An isoleucine on a loop of the target lies at the heart of this binding site, where side chains from the binder gather around it. The target is a bacterial protein containing a HicB-like antitoxin domain, and the binder is a 121-residue nanobody.

Target sequence: MKKYLVVIEKTATGYSAYSPDLEGCIATGKTRDEVEREMQEAIEFHLEGIARNGDPIPEPRTYSRYVEIPLG

Starting binder: QVQLVESGGGLVQPGGSLRLSCAASGFTINEYLMTWVRQAPGKGPEWIATIFVSGYAQYADSTKGRFTISRDNAKNTLYLQMTSLKPEDTALYYCARDDDYTYGSVNGDYRGPGTQVTVSS

Here is the predicted structure of the unmutated complex.
Amino acid sequence: MKKYLVVIEKTATGYSAYSPDLEGCIATGKTRDEVEREMQEAIEFHLEGIARNGDPIPEPRTYSRYVEIPLG
Amino acid sequence: QVQLVESGGGLVQPGGSLRLSCAASGFTINEYLMTWVRQAPGKGPEWIATIFVSGYAQYADSTKGRFTISRDNAKNTLYLQMTSLKPEDTALYYCARDDDYTYGSVNGDYRGPGTQVTVSS
């Protein structure tokens, strides 16, 4: 099982998601739960499309963490 | 009223450069996903690039390394800088605000009428 980093951002109408390892794999949703679900499906379709073209599946290469900064 | 108006297209020789503009009104451009799409005659729409609220951008393989999406928030304008243009880049280029992006879809909820780019020797 491969793990791809998903980055979720707020928009004026909800949320958007992308993966730094999967160019062009994008989702939106009105809630965080919705965009996470939509992104799961988007990744599955994206990888299926890559495989159907005979291209190698991109390896996950990114990781993130939060850093606490005592600014208030 | 949400409106998007593209400009900057034209006739250019192979290897040339163009900068397309997309002037937005009725909303603040940096609060939304903004996308460039192109459509060549007799073909379906092709996703080119998206800029996220954070300023992070993603590109289609066909134009990666040659095209750059950007925005000027003070002018509420989206840009597509195109270099090393090829005849296969000939298309109607339009910008879109993607409120409801669906994987495999290249149509945004709001789009402009487009600007024609023709690459020919």

Every structure here is modelled, and every binding verdict is a prediction drawn from that model rather than a measurement. Numbering runs sequentially along each chain and follows no antibody scheme.

In the starting model, binder T50, F52 and Y101 surround that isoleucine, target I26. In CDR2, V53 and S54 hydrogen-bond to target E9, while Q58 bonds to the target backbone at S19 and G24. In CDR3, Y103 rests against target C25, A42, F45 and H46. This is the first working design, and each candidate is built from and compared with the working design of the moment.

The first candidate, Y56->M + D100->L, is predicted to destabilize binding. Methionine still lies against target Y18, and leucine adds contact with target I26 and A27. However, binder Q58 loses its bond to target S19, and binder Y101 lets go of target I26 and T28. Added nonpolar contact does not guarantee a gain, and neither change can be blamed alone.

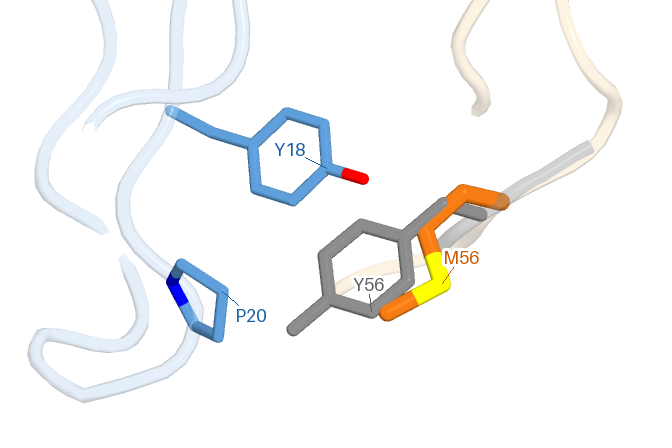
Binder Y56->M beside target Y18 and P20, with the old side chain gray, the new one orange and target residues blue. In every panel, a dashed line is a polar contact in that particular model; only those that persist from model to model count as bonds in the text.

S54->F is classed as strongly affinity-reducing in the prediction. Serine bonds to target E9 through both backbone and side chain, whereas the variant cannot be placed reliably. Phenylalanine has no hydroxyl to offer the carboxylate and may also be too bulky here.

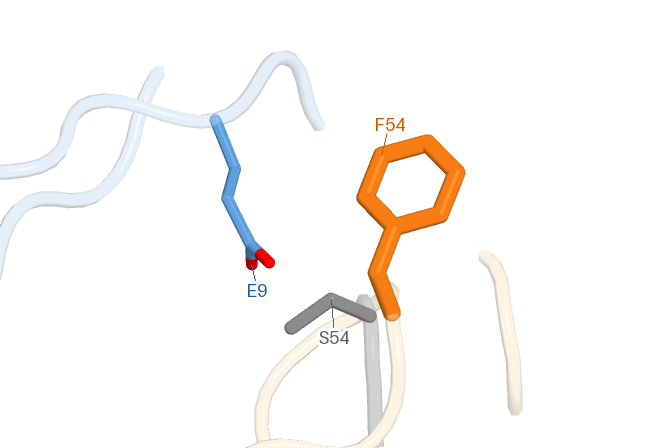
Binder S54->F beside target E9.

The L33->T + Y56->F variant loses predicted affinity. Threonine turns a packing contact with target S16 into a hydrogen bond, and phenylalanine stays against target Y18. The cost may lie farther away, where binder V53, Y101 and Y103 lose contacts with target T11, T28 and F45, respectively.

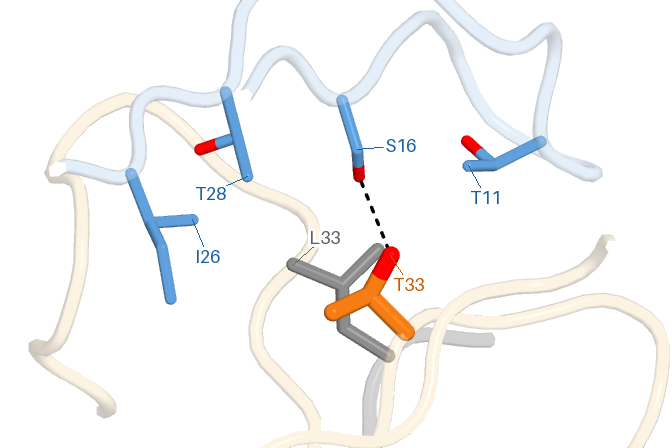
Binder L33->T among target T11, S16, I26 and T28.

With D98->N + Y103->H, the binder is predicted to outperform the working design. Position 98 only grazes target T28 in either form. The smaller histidine leaves target C25 and H46, keeps A42 and F45, and reaches E41 on the helix. That shift is a plausible source of the gain, though it is not tested alone. Both changes are carried forward.

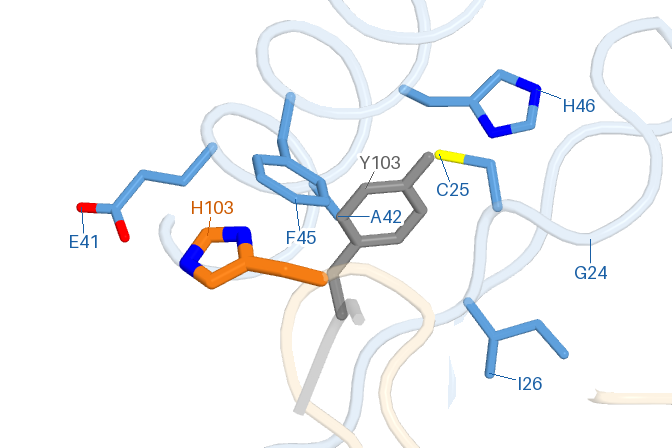
Binder Y103->H with target C25, E41, A42, F45 and H46.

Under Y59->K + D99->E, computed affinity goes down. Binder position 59 keeps its backbone bond to target E23, and position 99 remains at the fringe of target T13 and T28. Framework K64, however, loses its salt bridge to target E23, which may explain the decline.

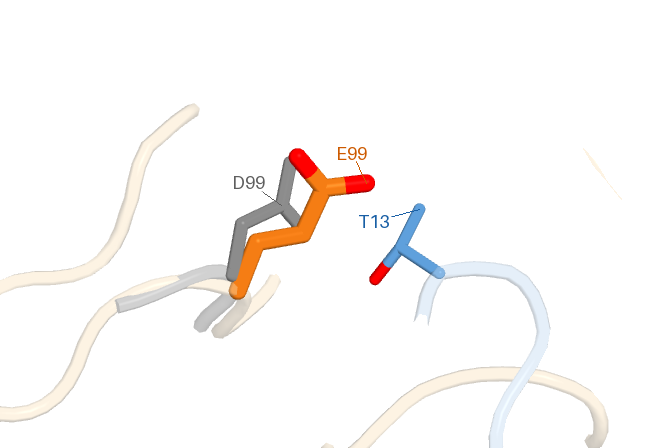
Binder D99->E near target T13.

The modelled verdict on D100->Y + H103->Y is that it destabilizes binding. Binder Y100 gains contact with target I26, A27 and A42, while binder Y103 leaves target E41 and A42 for H46, G49, I50 and a bond to N53. Together, the large rings may push CDR3 into a less favorable position.

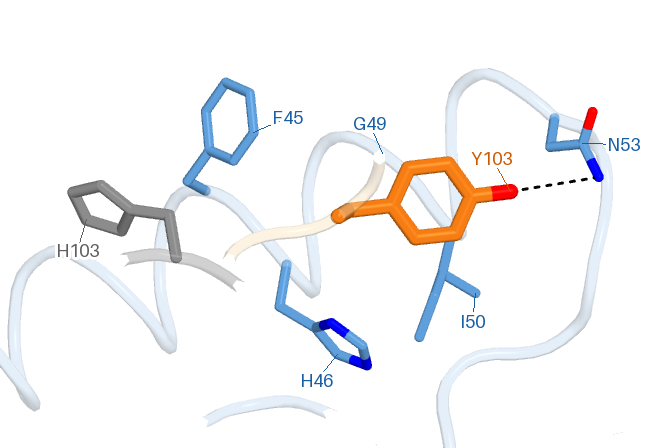
Binder H103->Y with target F45, H46, G49, I50 and N53, the old binder overlaid on the new pose.

F52->K + Y101->L is predicted to be sharply affinity-reducing. The original rings both touch target I26, with binder F52 also meeting target Y18. No dependable complex emerges, so the new contacts are unknown, but a charge in this nonpolar patch is a likely liability.

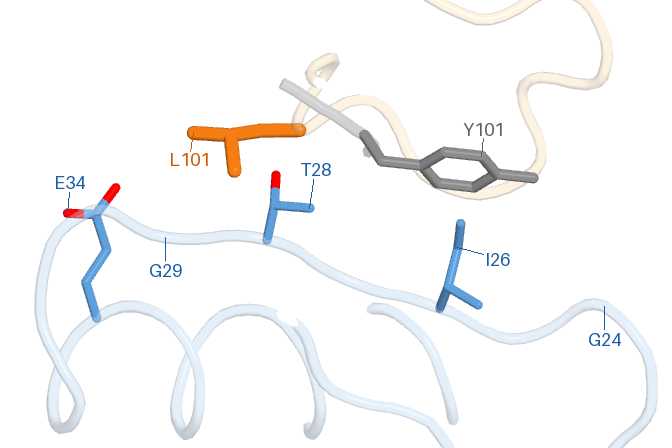
Binder Y101->L near target I26, T28 and G29.

The Q58->T + Y101->Q variant is expected to lose affinity. Threonine bonds to target E23 and G24 but no longer to S19. Binder Q101 hydrogen-bonds to target T28 while giving up the ring's contact with I26. The shorter reach at position 58 may matter, although the pairing leaves this open.

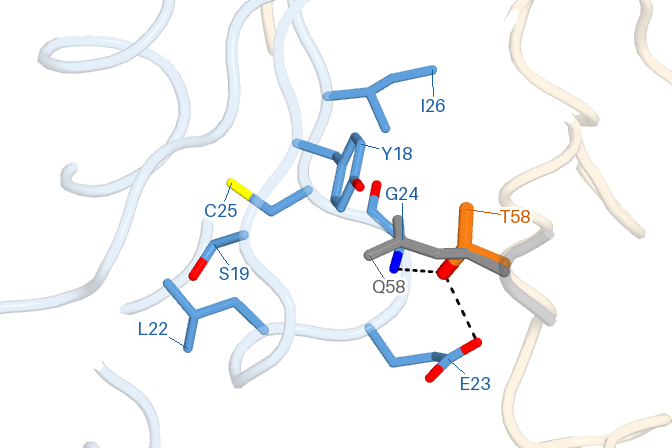
Binder Q58->T with target S19, E23 and G24.

Given L33->D + Y101->D, the binder falls far below the working design in predicted binding. Binder D33 bonds to target S16 but sits near the like charge of target E9, and binder D101 holds no lasting contact where tyrosine met target I26 and T28. Repulsion and lost packing probably both contribute.

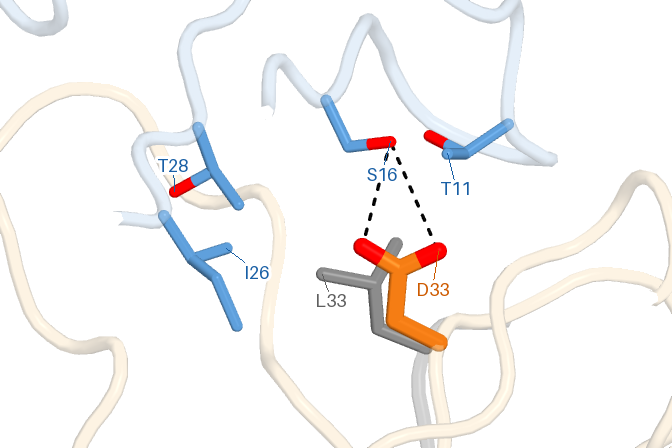
Binder L33->D among target T11, S16, I26 and T28.

Under N98->D + D100->S, predicted affinity goes up. The restored aspartate now bonds to target T13, and serine settles against target I26 and A27, where its predecessor only brushed T28. Binder T102 gains a bond to the target I26 backbone, although binder Y101 loses its I26 contact and T28 bond. A small, uncharged residue at 100 may let the loop reseat. Both changes join the working design.

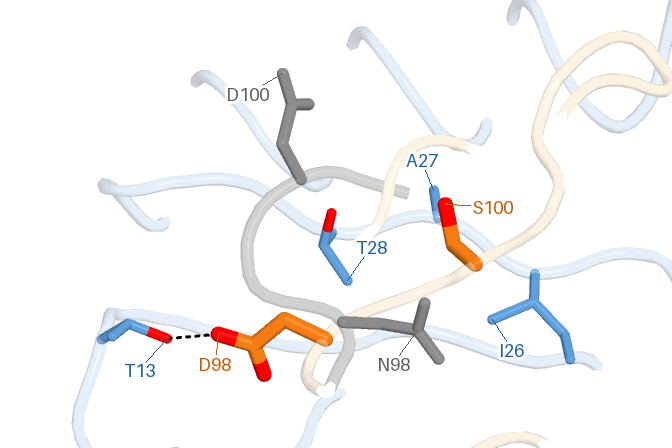
Binder N98->D + D100->S with target T13, I26, A27 and T28, the old binder overlaid on the new pose.

Y32->E + H103->F comes out as destabilizing for modelled binding. Glutamate bonds to target T13 but loses the tyrosine's contact with A12. Phenylalanine leaves target E41 and F45 for H46, G49, I50 and N53, and binder S100 slips off target I26. The drift resembles that of tyrosine at 103, hinting that histidine better holds the loop near target E41.

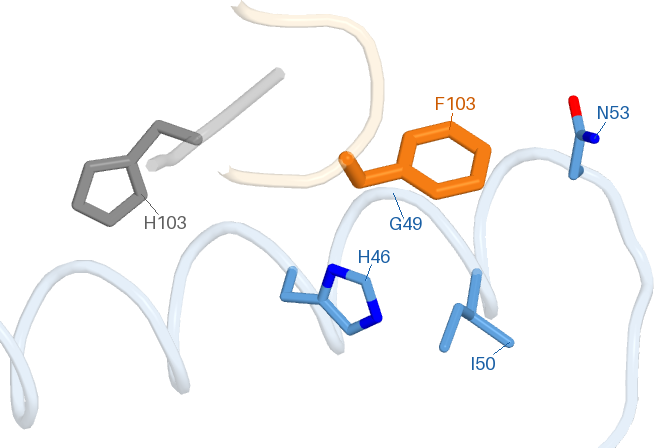
Binder H103->F with target H46, G49, I50 and N53, the old binder overlaid on the new pose.

G104->R is classed as affinity-enhancing in the prediction. Glycine merely skims target F45, whereas arginine forms salt bridges with E38 and E41 on the target helix. Neighboring binder H103 also gains hydrogen bonds to target E38. This lone change earns the credit, probably because its long, positive side chain spans acids a helical turn apart. It is carried forward.

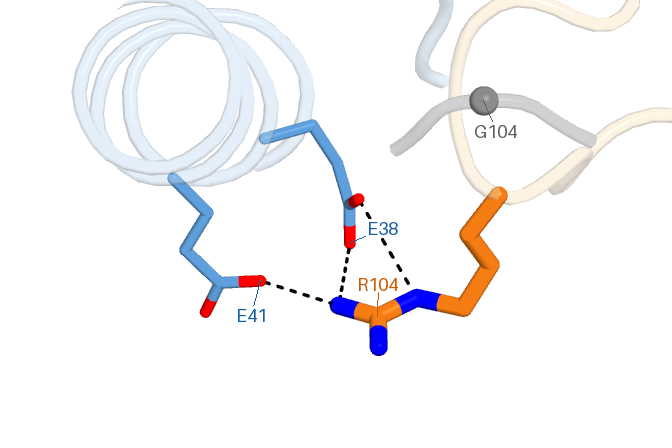
Binder G104->R with target E38 and E41, the old binder overlaid on the new pose.

The L33->S + Q58->H variant suffers a large loss of predicted affinity. The changes replace the leucine against target S16 and the glutamine bonded to target S19 and G24. The resulting model is too uncertain to show which matters more.

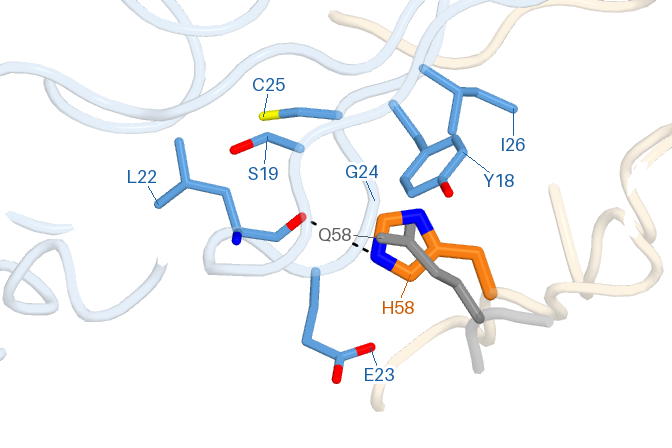
Binder Q58->H with target S19, E23 and G24.

With Q58->R alone, the binder is predicted to underperform the working design by a wide margin. Again there is no trustworthy bound arrangement. Although acidic target E23 is close, the site seems to suit glutamine's compact amide, bonded to the target backbone, better than a longer charged group.

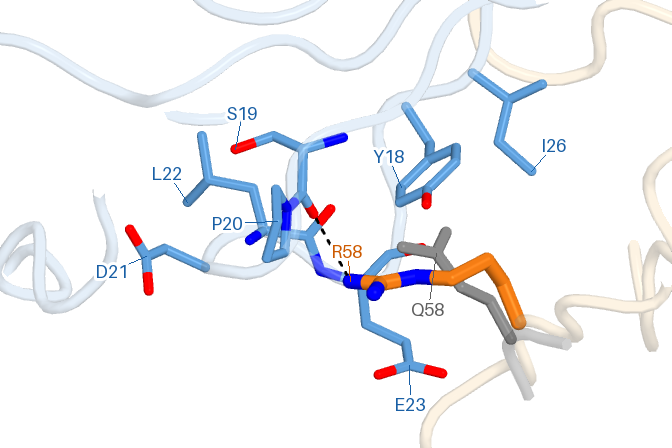
Binder Q58->R with target S19, D21 and E23.

Under F52->S + R104->K, computed affinity drops steeply. Lysine keeps the salt bridges to target E38 and E41 in this model. Serine bonds to target E9 and still touches Y18, but it abandons S16 and I26, suggesting that a polar contact cannot replace the ring's broad coverage.

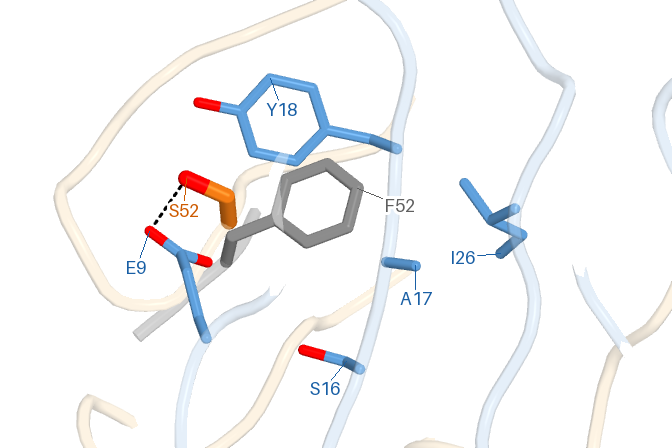
Binder F52->S with target E9, S16, Y18 and I26.

Y32->A + V106->Q is predicted to destabilize binding. Alanine gives up the ring's contact with target A12 and T13. Glutamine bonds to target T28 and E38 but loses valine's contact with G29 and E34, and binder H103 loses its bond to the target E38 backbone. The new hydrogen bonds apparently do not repay these losses.

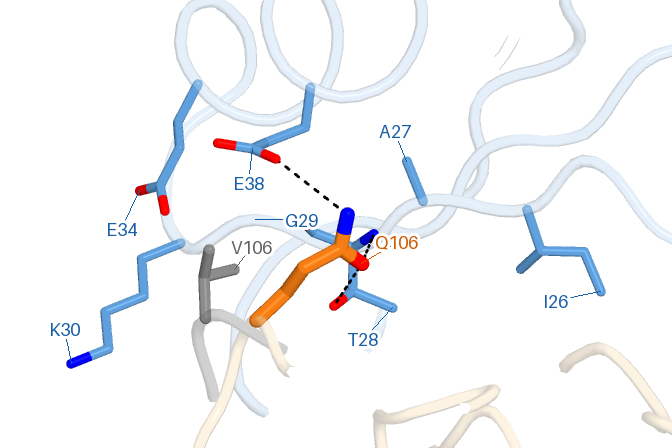
Binder V106->Q with target A27, T28, G29, E34 and E38.

R104->K by itself is classed as affinity-reducing in the model. This time lysine makes no stable contact with the target, and binder H103 loses its bonds to target E38. Arginine's broad guanidinium group may hold the acids more reliably than lysine's amine. The loss is smaller than with F52->S included, suggesting that the serine carries its own cost.

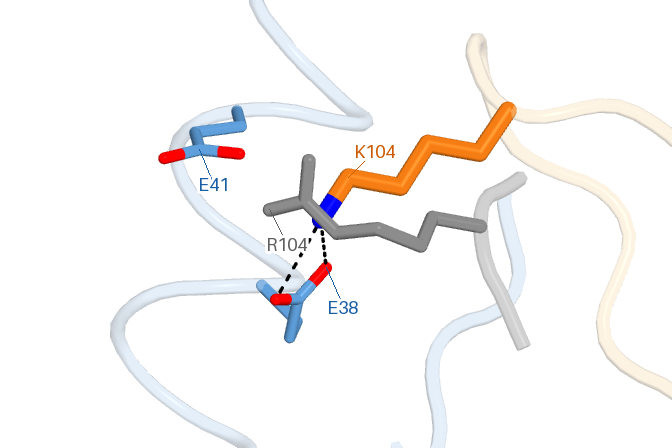
Binder R104->K with target E38 and E41.

The best design overall is the working design reached with G104->R. It differs from the start by D100->S + Y103->H + G104->R, all in CDR3, with position 98 back at aspartate. Its predicted binding is far better than the start's, and its interface is modelled with confidence.

Final binder: QVQLVESGGGLVQPGGSLRLSCAASGFTINEYLMTWVRQAPGKGPEWIATIFVSGYAQYADSTKGRFTISRDNAKNTLYLQMTSLKPEDTALYYCARDDSYTHRSVNGDYRGPGTQVTVSS

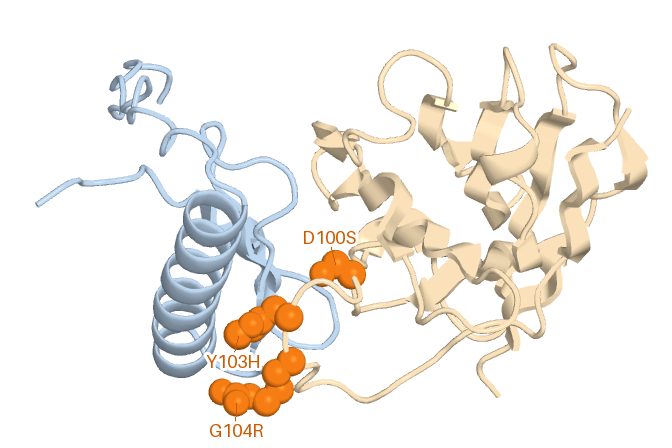
The final complex, with the target pale blue, the binder pale orange and side chains that differ from the start as orange spheres.

The predictions favor a binder that covers the target's nonpolar patch and complements its acidic helix. For the patch, that means aromatic F52 over target Y18 and I26, with small S100 also against I26. For the helix, it means R104 bridging target E38 and E41, supported by H103 and nonpolar V106. They also favor keeping binder S54 at target E9, binder Q58 on the target backbone and binder K64 opposite target E23, along with the packing of binder Y32, L33 and Y56.

The evidence is most direct at binder positions 54, 58 and 104, where changes are tested singly; the rest is inferred from paired changes and contacts. The predictions disfavor phenylalanine at 54, replacing glutamine at 58 and lysine in place of arginine at 104. More tentatively, they argue against removing the ring at 52, large side chains at 100, larger rings at 103 and an acid near target E9.